# A minibinder against a MerR-family regulator

The binder covers a mostly helical surface on a MerR-family transcriptional regulator from Lactobacillaceae. Tyrosines and aliphatic side chains lie among arginines, a lysine and an aspartate, and loops supply part of the rim. Every statement about binding here comes from a prediction for a computed structure, and nothing is measured.

Target sequence: MKNMIGIKQASKLSETSPDTIRYYEKVGIIAPIKRDKNGFRQFSERDIRRIKFMRHMRTAGLNISSLLEYANLIQQGDQTKDERVTFLKEQRDQLQKQLTITQSAIDQLNYKIDHYDEHMSDAKHLI

Starting binder, 92 residues: SVRRAFREFFEENADHFEKFMVPLLGAVDARQEGDPKLMKEKAAEAKEGLEELLRLVKSPDVAEALRRFFEDAIEGDGDADEVLDSFKALYR

Here is the predicted structure of the unmutated complex.
């Protein structure tokens, strides 16, 4: 395919630094990237989507060990499809739980903000 | 073995290893690009990550392997791929 790109453009498209991309490849979070005859990495569209997904999950709080487990399932091929779906559901559920906790904190802050101006000592009273 | 102990430590602390390795690779890149100010900034960040790992490690042999790896990466002339190969060799 003629749609291969180098690490600089892959970094931009995946919103992931070249250092992080190389680290993820080495430790196995992403599959080995094809190299050209000069040794430079050549990224496919699928490579970029997977890098962006893994980085996005890291930013959302998934730990490296979980991403390594998922990457290992991908490496094993289609026979792990059900396991991969189960993993994704579990991670979604964990993120939903964290979202609920965060939303509750936001609601409490909004309440304190809304009532702060109505009572001069509202923060002292509500603590 | 030291290699097995290192692997176990890496697997248990992979998030902390990211905080060490990514800035270390940044320092190595900055050296290759001839940017000593950026290299110092990234090396300091990597050293902070190393110090966190050293507080977690229980094995003196793993701690020594980590220190030596960092020193070789910073003081050597290898590129990021060579540094990554050296890292993988610690726990492969």
């Amino acid at each position: 395919m003629k749609n291969m790109i180098g690490i600089k453009q892959a970094s931009k498209l995946s919103e992931t630094s070249p250092d992080t991309i190389r680290y993820y490849e080495k430790v196995g979070i992403i599959a080995p990237i094809k190299r050209d005859k000069n040794g430079f990495r050549q990224f496919s569209e699928r490579d970029i989507r997977r890098i962006k997904f893994m980085r996005h999950m890291r930013t959302a709080g998934l730990n490296i060990s979980s991403l390594l487990e998922y990457a290992n399932l991908i490496q094993q091929g289609d026979q792990t499809k059900d396991e991969r779906v189960t993993f994704l559901k579990e991670q979604r559920d964990q993120l939903q739980k964290q979202l609920t906790i965060t939303q509750s904190a936001i609601d409490q802050l909004n309440y304190k903000i809304d009532h702060y101006d109505e009572h001069m000592s509202d923060a002292k009273h509500l603590i | 073995s030291v290699r097995r102990a290192f692997r176990e430590f890496f697997e248990e602390n992979a998030d902390h290893f990211e905080k060490f390795m990514v800035p270390l690779l940044g320092a190595v890149d900055a050296r290759q690009e001839g940017d000593p100010k950026l290299m110092k900034e990234k090396a300091a960040e990597a050293k902070e990550g190393l110090e966190e790992l050293l507080r977690l490690v229980k094995s003196p042999d793993v701690a020594e392997a980590l220190r030596r790896f960092f020193e070789d990466a910073i003081e050597g002339d290898g590129d990021a791929d060579e540094v990554l190969d050296s890292f993988k060799a610690l726990y492969r």

The binder mainly presents helices 2 and 5 to the target. Each mutant carries one mutation and is compared with the incumbent, the best design so far, from which it is made. A mutation is carried forward only when its mutant becomes the incumbent.

## Glutamates on helices 4 and 5

The first mutation is glutamate 82 to glutamine, at a binder helix 5 position with no stable target contact. We'd expect this mutant to bind about as well as the incumbent, which stays. Gln82 makes no lasting contact either, so the lost charge probably matters little to the target.

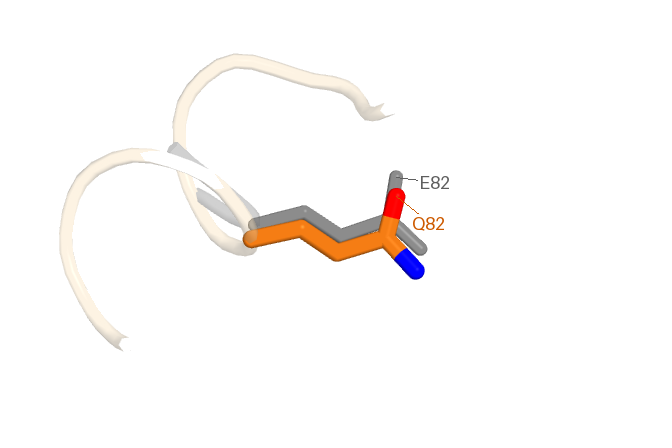
Glutamate 82 to glutamine, with no target residue near enough to draw; close-ups show the old side chain in gray, the new in orange and target residues in blue. Dashes in these pictures mark polar contacts in a single prediction; the text follows the consensus of the predictions, so the two can differ.

Glutamate 71 to arginine reverses a charge on binder helix 4, also without a regular partner on the target. The mutation leaves predicted binding about the same. Arg71 finds no partner, and its charge is likely too remote to count.

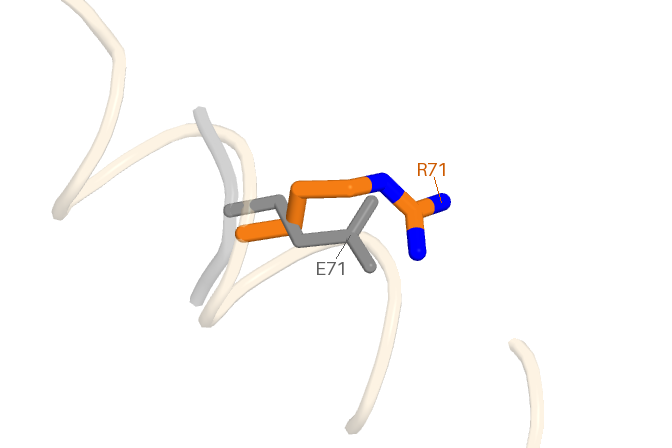
Glutamate 71 to arginine, with no target residue in drawing range.

## Around the target's Tyr23, Lys26 and Val27

Phenylalanine 17 to methionine replaces a helix 2 ring that only grazes the target's Tyr23. This mutant is predicted to bind about as strongly as the incumbent. Met17 grazes Tyr23 too, suggesting that a flexible nonpolar chain can stand in for the ring. The binder's Glu18 loses its salt bridge to the target's Arg55, at no evident cost.

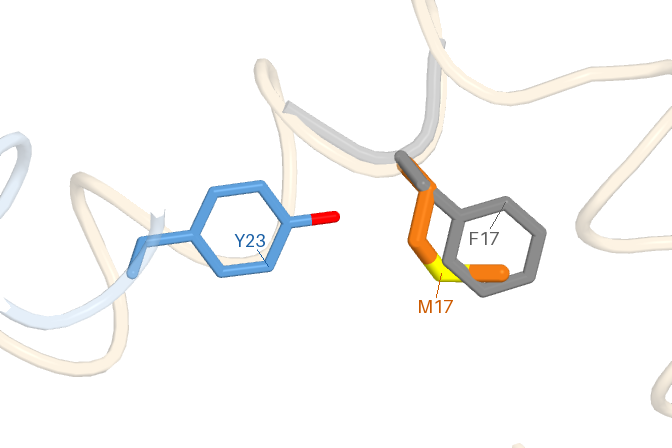
Phenylalanine 17 to methionine, beside the target's Tyr23.

Phenylalanine 87 to tyrosine adds a hydroxyl to a helix 5 ring that brushes the target's Tyr23 and Val27. The result is a predicted loss of affinity. Tyr87 nevertheless packs against Tyr23 and hydrogen-bonds to it, and the binder's Val22 gains contact with the target's Asp19. The Glu18–Arg55 bridge breaks, but it also broke harmlessly with Met17, so the contacts do not readily explain the loss.

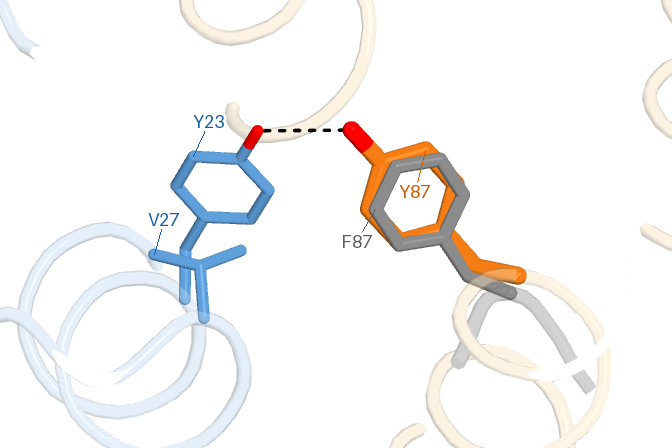
Phenylalanine 87 to tyrosine, with the target's Tyr23 and Val27.

Leucine 84 to glutamate puts a charge on helix 5, where the leucine rests against the target's Arg22, Tyr23 and Lys26. We'd expect far weaker binding than the incumbent's. The model cannot place this mutant reliably, so its contacts are unknown. Leucine probably covers the tyrosine ring and the hydrocarbon stems of the basic residues, where a carboxylate would be costly to bury despite the positive charges nearby.

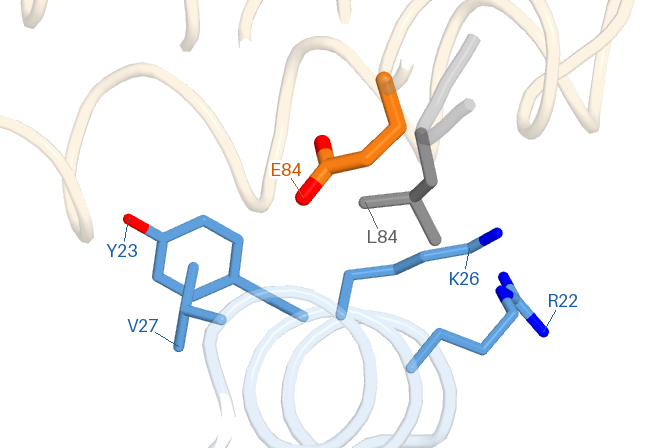
Leucine 84 to glutamate, among the target's Arg22, Tyr23, Lys26 and Val27.

Tyrosine 91 to glycine removes a helix 5 side chain in light contact with the target's Lys26 and Val27. Predicted binding is essentially unaltered, and the incumbent stays. Gly91 has no persistent contact, which suggests that the ring contributes little.

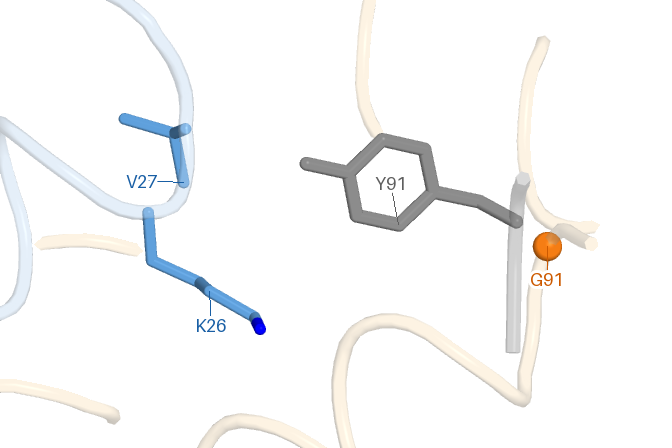
Tyrosine 91 to glycine, near the target's Lys26 and Val27.

## Helix 2, from the target's Ile64 to Asp19

Alanine 14 to leucine enlarges a binder side chain that sits against the target's Ile64. This mutant is predicted to bind more strongly and becomes the incumbent, so later mutants carry Leu14. The leucine keeps Ile64 and reaches the target's Ser65 and Leu68, probably covering nonpolar surface that a methyl group leaves open. That appears to outweigh losing the binder's Phe10 contact with Val27 and its Gly26 backbone hydrogen bond to Asp19.

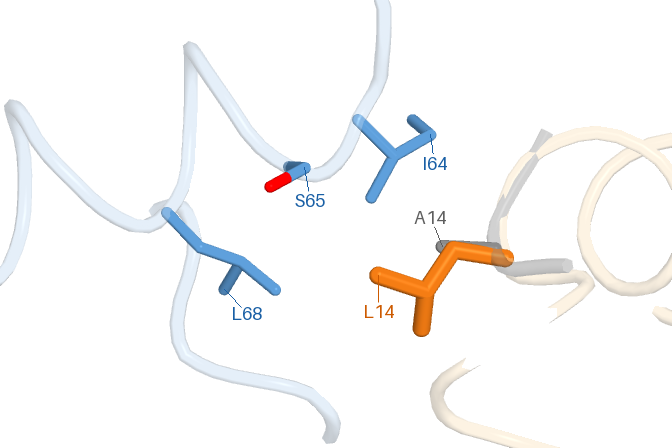
Alanine 14 to leucine, with the target's Ile64, Ser65 and Leu68.

Glutamate 18 to tryptophan replaces a binder residue that lies against the target's Tyr23, hydrogen-bonds to Tyr24 and forms salt bridges with Arg55 and Arg58. The prediction is a large loss of affinity. No dependable bound arrangement emerges. An indole cannot balance the arginines' charge and is probably too bulky for the site.

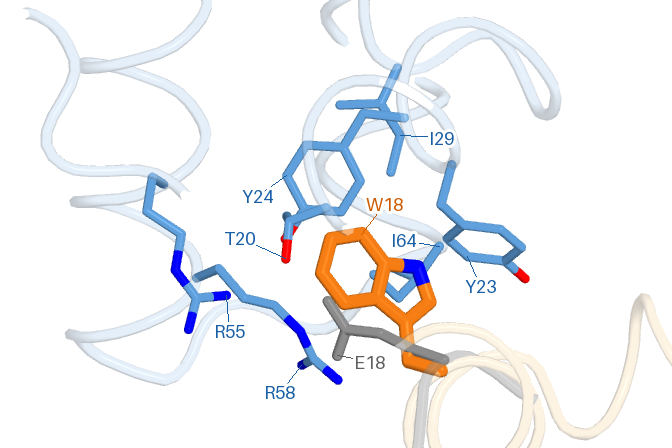
Glutamate 18 to tryptophan, laid onto the incumbent's pose, with the target's Thr20, Tyr23, Tyr24, Ile29, Arg55, Arg58 and Ile64.

Phenylalanine 17 to tyrosine returns to the binder ring that skims the target's Tyr23. For this mutant, we'd expect binding to fall far below the incumbent's. Its position on the target is uncertain, leaving no contacts to explain the drop. Since methionine is tolerated, the added hydroxyl may be crowded or buried without a partner.

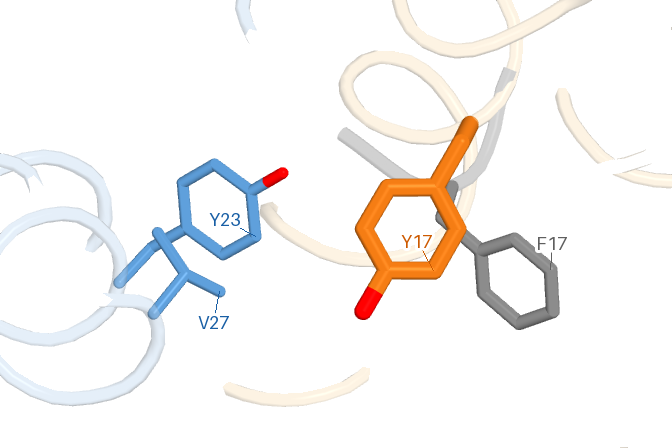
Phenylalanine 17 to tyrosine, with the target's Tyr23 and Val27.

Leucine 25 to phenylalanine puts a ring where the binder's leucine packs against the target's Asp19 and Tyr23. The mutation sharply reduces predicted binding. Phe25 keeps Asp19 but leaves Tyr23, the binder's Leu14 slips off Ser65 and Leu68, and its Glu18 loses the hydrogen bond to Tyr24. In exchange, the binder's Phe10 meets Val27, Asp15 packs against Ile64, and the Leu14 backbone hydrogen-bonds to Tyr23. Such scattered changes suggest that the ring shifts the whole helix into a poorer fit.

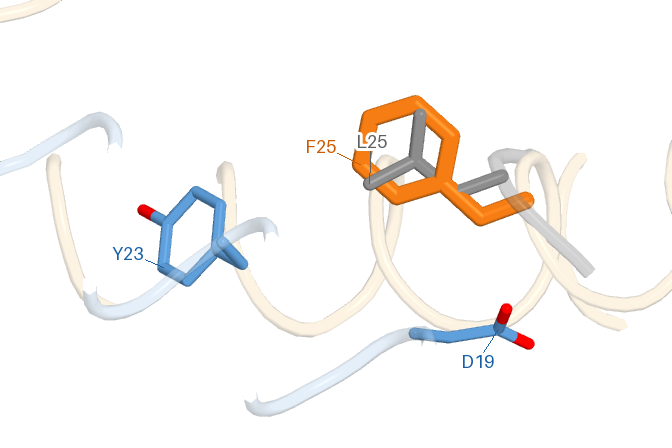
Leucine 25 to phenylalanine, with the target's Asp19 and Tyr23.

Glutamate 18 to tyrosine again replaces the binder carboxylate that engages the target's Tyr23, Tyr24, Arg55 and Arg58. This mutant is predicted to bind much more weakly than the incumbent. As with tryptophan, the model settles on no trustworthy complex. A hydroxyl evidently does not substitute for the acid, though these two mutants cannot separate lost charge from added bulk.

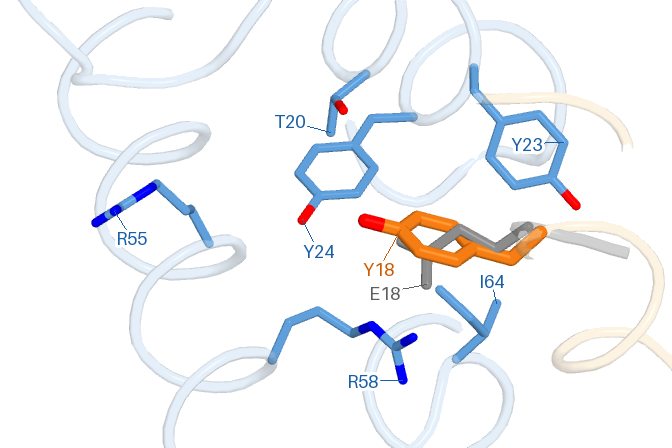
Glutamate 18 to tyrosine, with the target's Thr20, Tyr23, Tyr24, Arg55, Arg58 and Ile64.

Glycine 26 to lysine adds a basic side chain at a binder position just touching the target's Asp19. Predicted affinity goes down. Lys26 of the binder packs against Asp19 and hydrogen-bonds to it through its own backbone, but forms no salt bridge. These gains do not account for the result; the spot may simply be too tight for a long side chain.

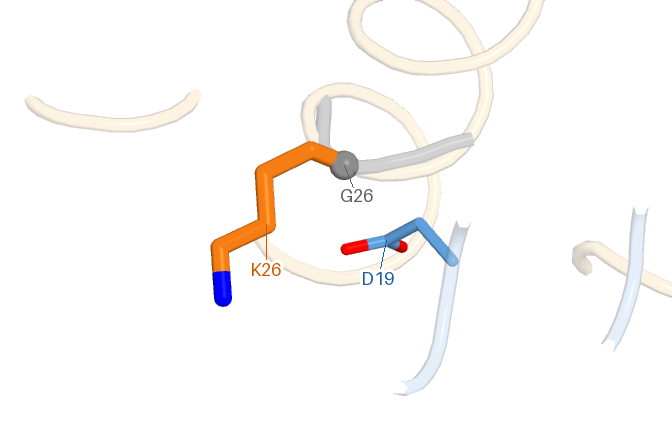
Glycine 26 to lysine, next to the target's Asp19.

## Helix 5 and the target's basic residues

Aspartate 81 to glutamate lengthens a binder acid that pairs with Arg35 and Arg41 in the target's loops. We'd expect binding on par with the incumbent's, and Asp81 stays. Glu81 keeps both salt bridges, while the binder's Asp15 adds packing against Arg58. The flexible arginines can probably accommodate either length.

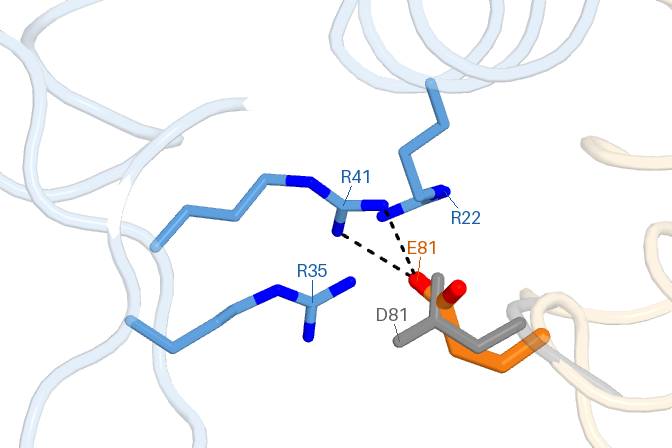
Aspartate 81 to glutamate, with the target's Arg22, Arg35 and Arg41.

Lysine 88 to glutamate reverses the charge of a binder residue that lies along the target's Lys26 and hydrogen-bonds to its backbone. The mutation boosts predicted binding, and this mutant, with Leu14 and Glu88, becomes the incumbent. Glu88 keeps the packing and trades the hydrogen bond for a salt bridge to Lys26. Replacing neighbouring like charges with an attractive pair is the likely reason.

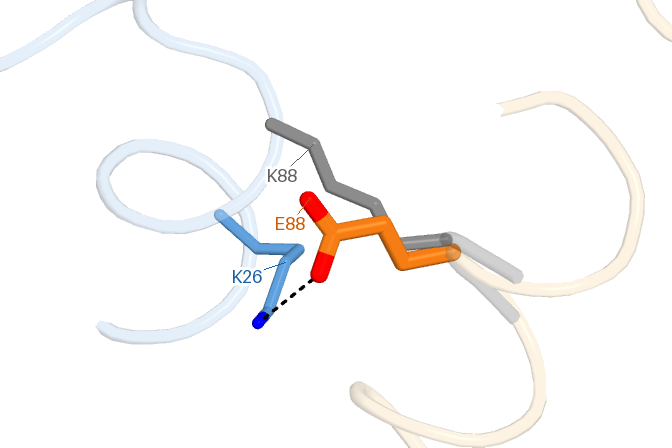
Lysine 88 to glutamate, beside the target's Lys26.

## Along helix 2

Glutamine 32 to glutamate adds a charge at a binder position with no sustained target contact. This mutant is predicted to match the incumbent, which is kept. Glu32 also stays clear of the target, so extra negative charge seems to offer little without a partner.

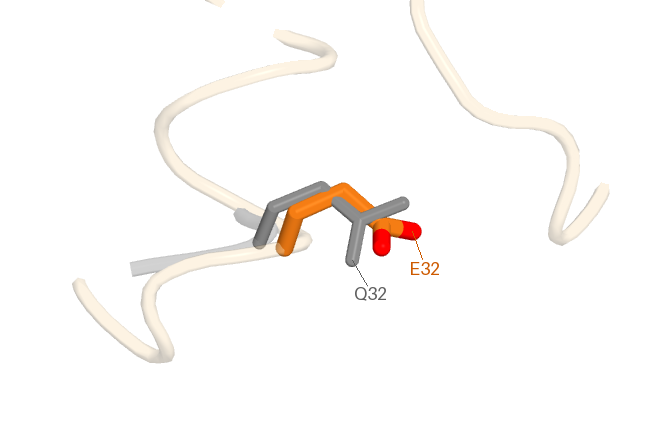
Glutamine 32 to glutamate, with no target residue close enough to show.

Aspartate 15 to asparagine neutralizes a binder residue that forms a salt bridge with the target's Arg58, packs against Asn63 and hydrogen-bonds to the Ile64 backbone. The outcome is a predicted affinity loss. Asn15 retains only the hydrogen bond. Because the two side chains are similar in size, the missing charge is the probable cause.

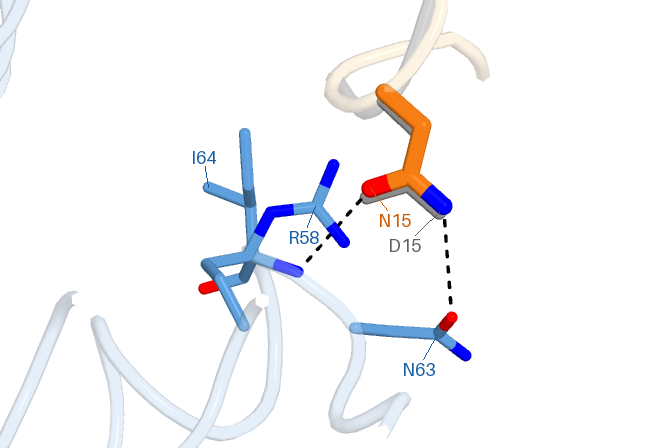
Aspartate 15 to asparagine, with the target's Arg58, Asn63 and Ile64.

Leucine 25 to tyrosine places another ring where the binder's leucine meets the target's Asp19 and Tyr23. We'd expect much weaker binding than the incumbent's. Tyr25 packs against Asp19 and Arg22 but abandons Tyr23. As with phenylalanine, the binder's Leu14 leaves Ser65 and Leu68 and gains a backbone hydrogen bond to Tyr23, while Glu18 loses Tyr24. The shared pattern points to ring size and shape more than to the hydroxyl.

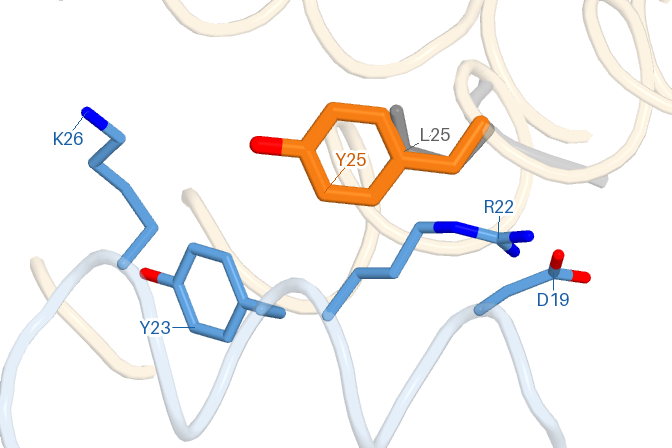
Leucine 25 to tyrosine, with the target's Asp19, Arg22, Tyr23 and Lys26.

## The whole interface

The best design carries alanine 14 to leucine and lysine 88 to glutamate. It is predicted to bind far more strongly than the starting binder, with a confidently modelled interface.

Final sequence: SVRRAFREFFEENLDHFEKFMVPLLGAVDARQEGDPKLMKEKAAEAKEGLEELLRLVKSPDVAEALRRFFEDAIEGDGDADEVLDSFEALYR

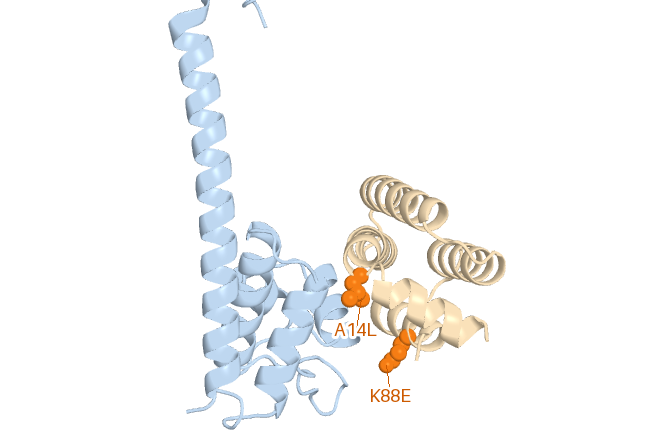
The final complex, with the target in pale blue, the binder in pale orange and side chains that differ from the start as orange spheres.

## What this target wants

The predictions favor aliphatic packing combined with well-placed acids. The binder's Leu25 and Leu84 rest on the target's Tyr23, accompanied by Met21 and Val22, whose replacement is untested. Leucine is preferred over alanine at binder position 14, against the target's Ile64, Ser65 and Leu68.

Acids are favored where they face a basic residue directly: the binder's Asp15 toward Arg58, Glu18 toward Arg55 and Arg58, and Glu88 toward Lys26. Either acid serves at position 81, opposite Arg35 and Arg41. Charge changes at binder positions 32, 71 and 82, and removing the ring at 91, make little predicted difference.

The predictions argue most strongly against aromatic rings at binder positions 18 and 25, glutamate at 84, and tyrosine at 17, where phenylalanine or methionine serves. They also disfavor asparagine at 15, lysine at 26 and tyrosine at 87, the last two despite their added contacts.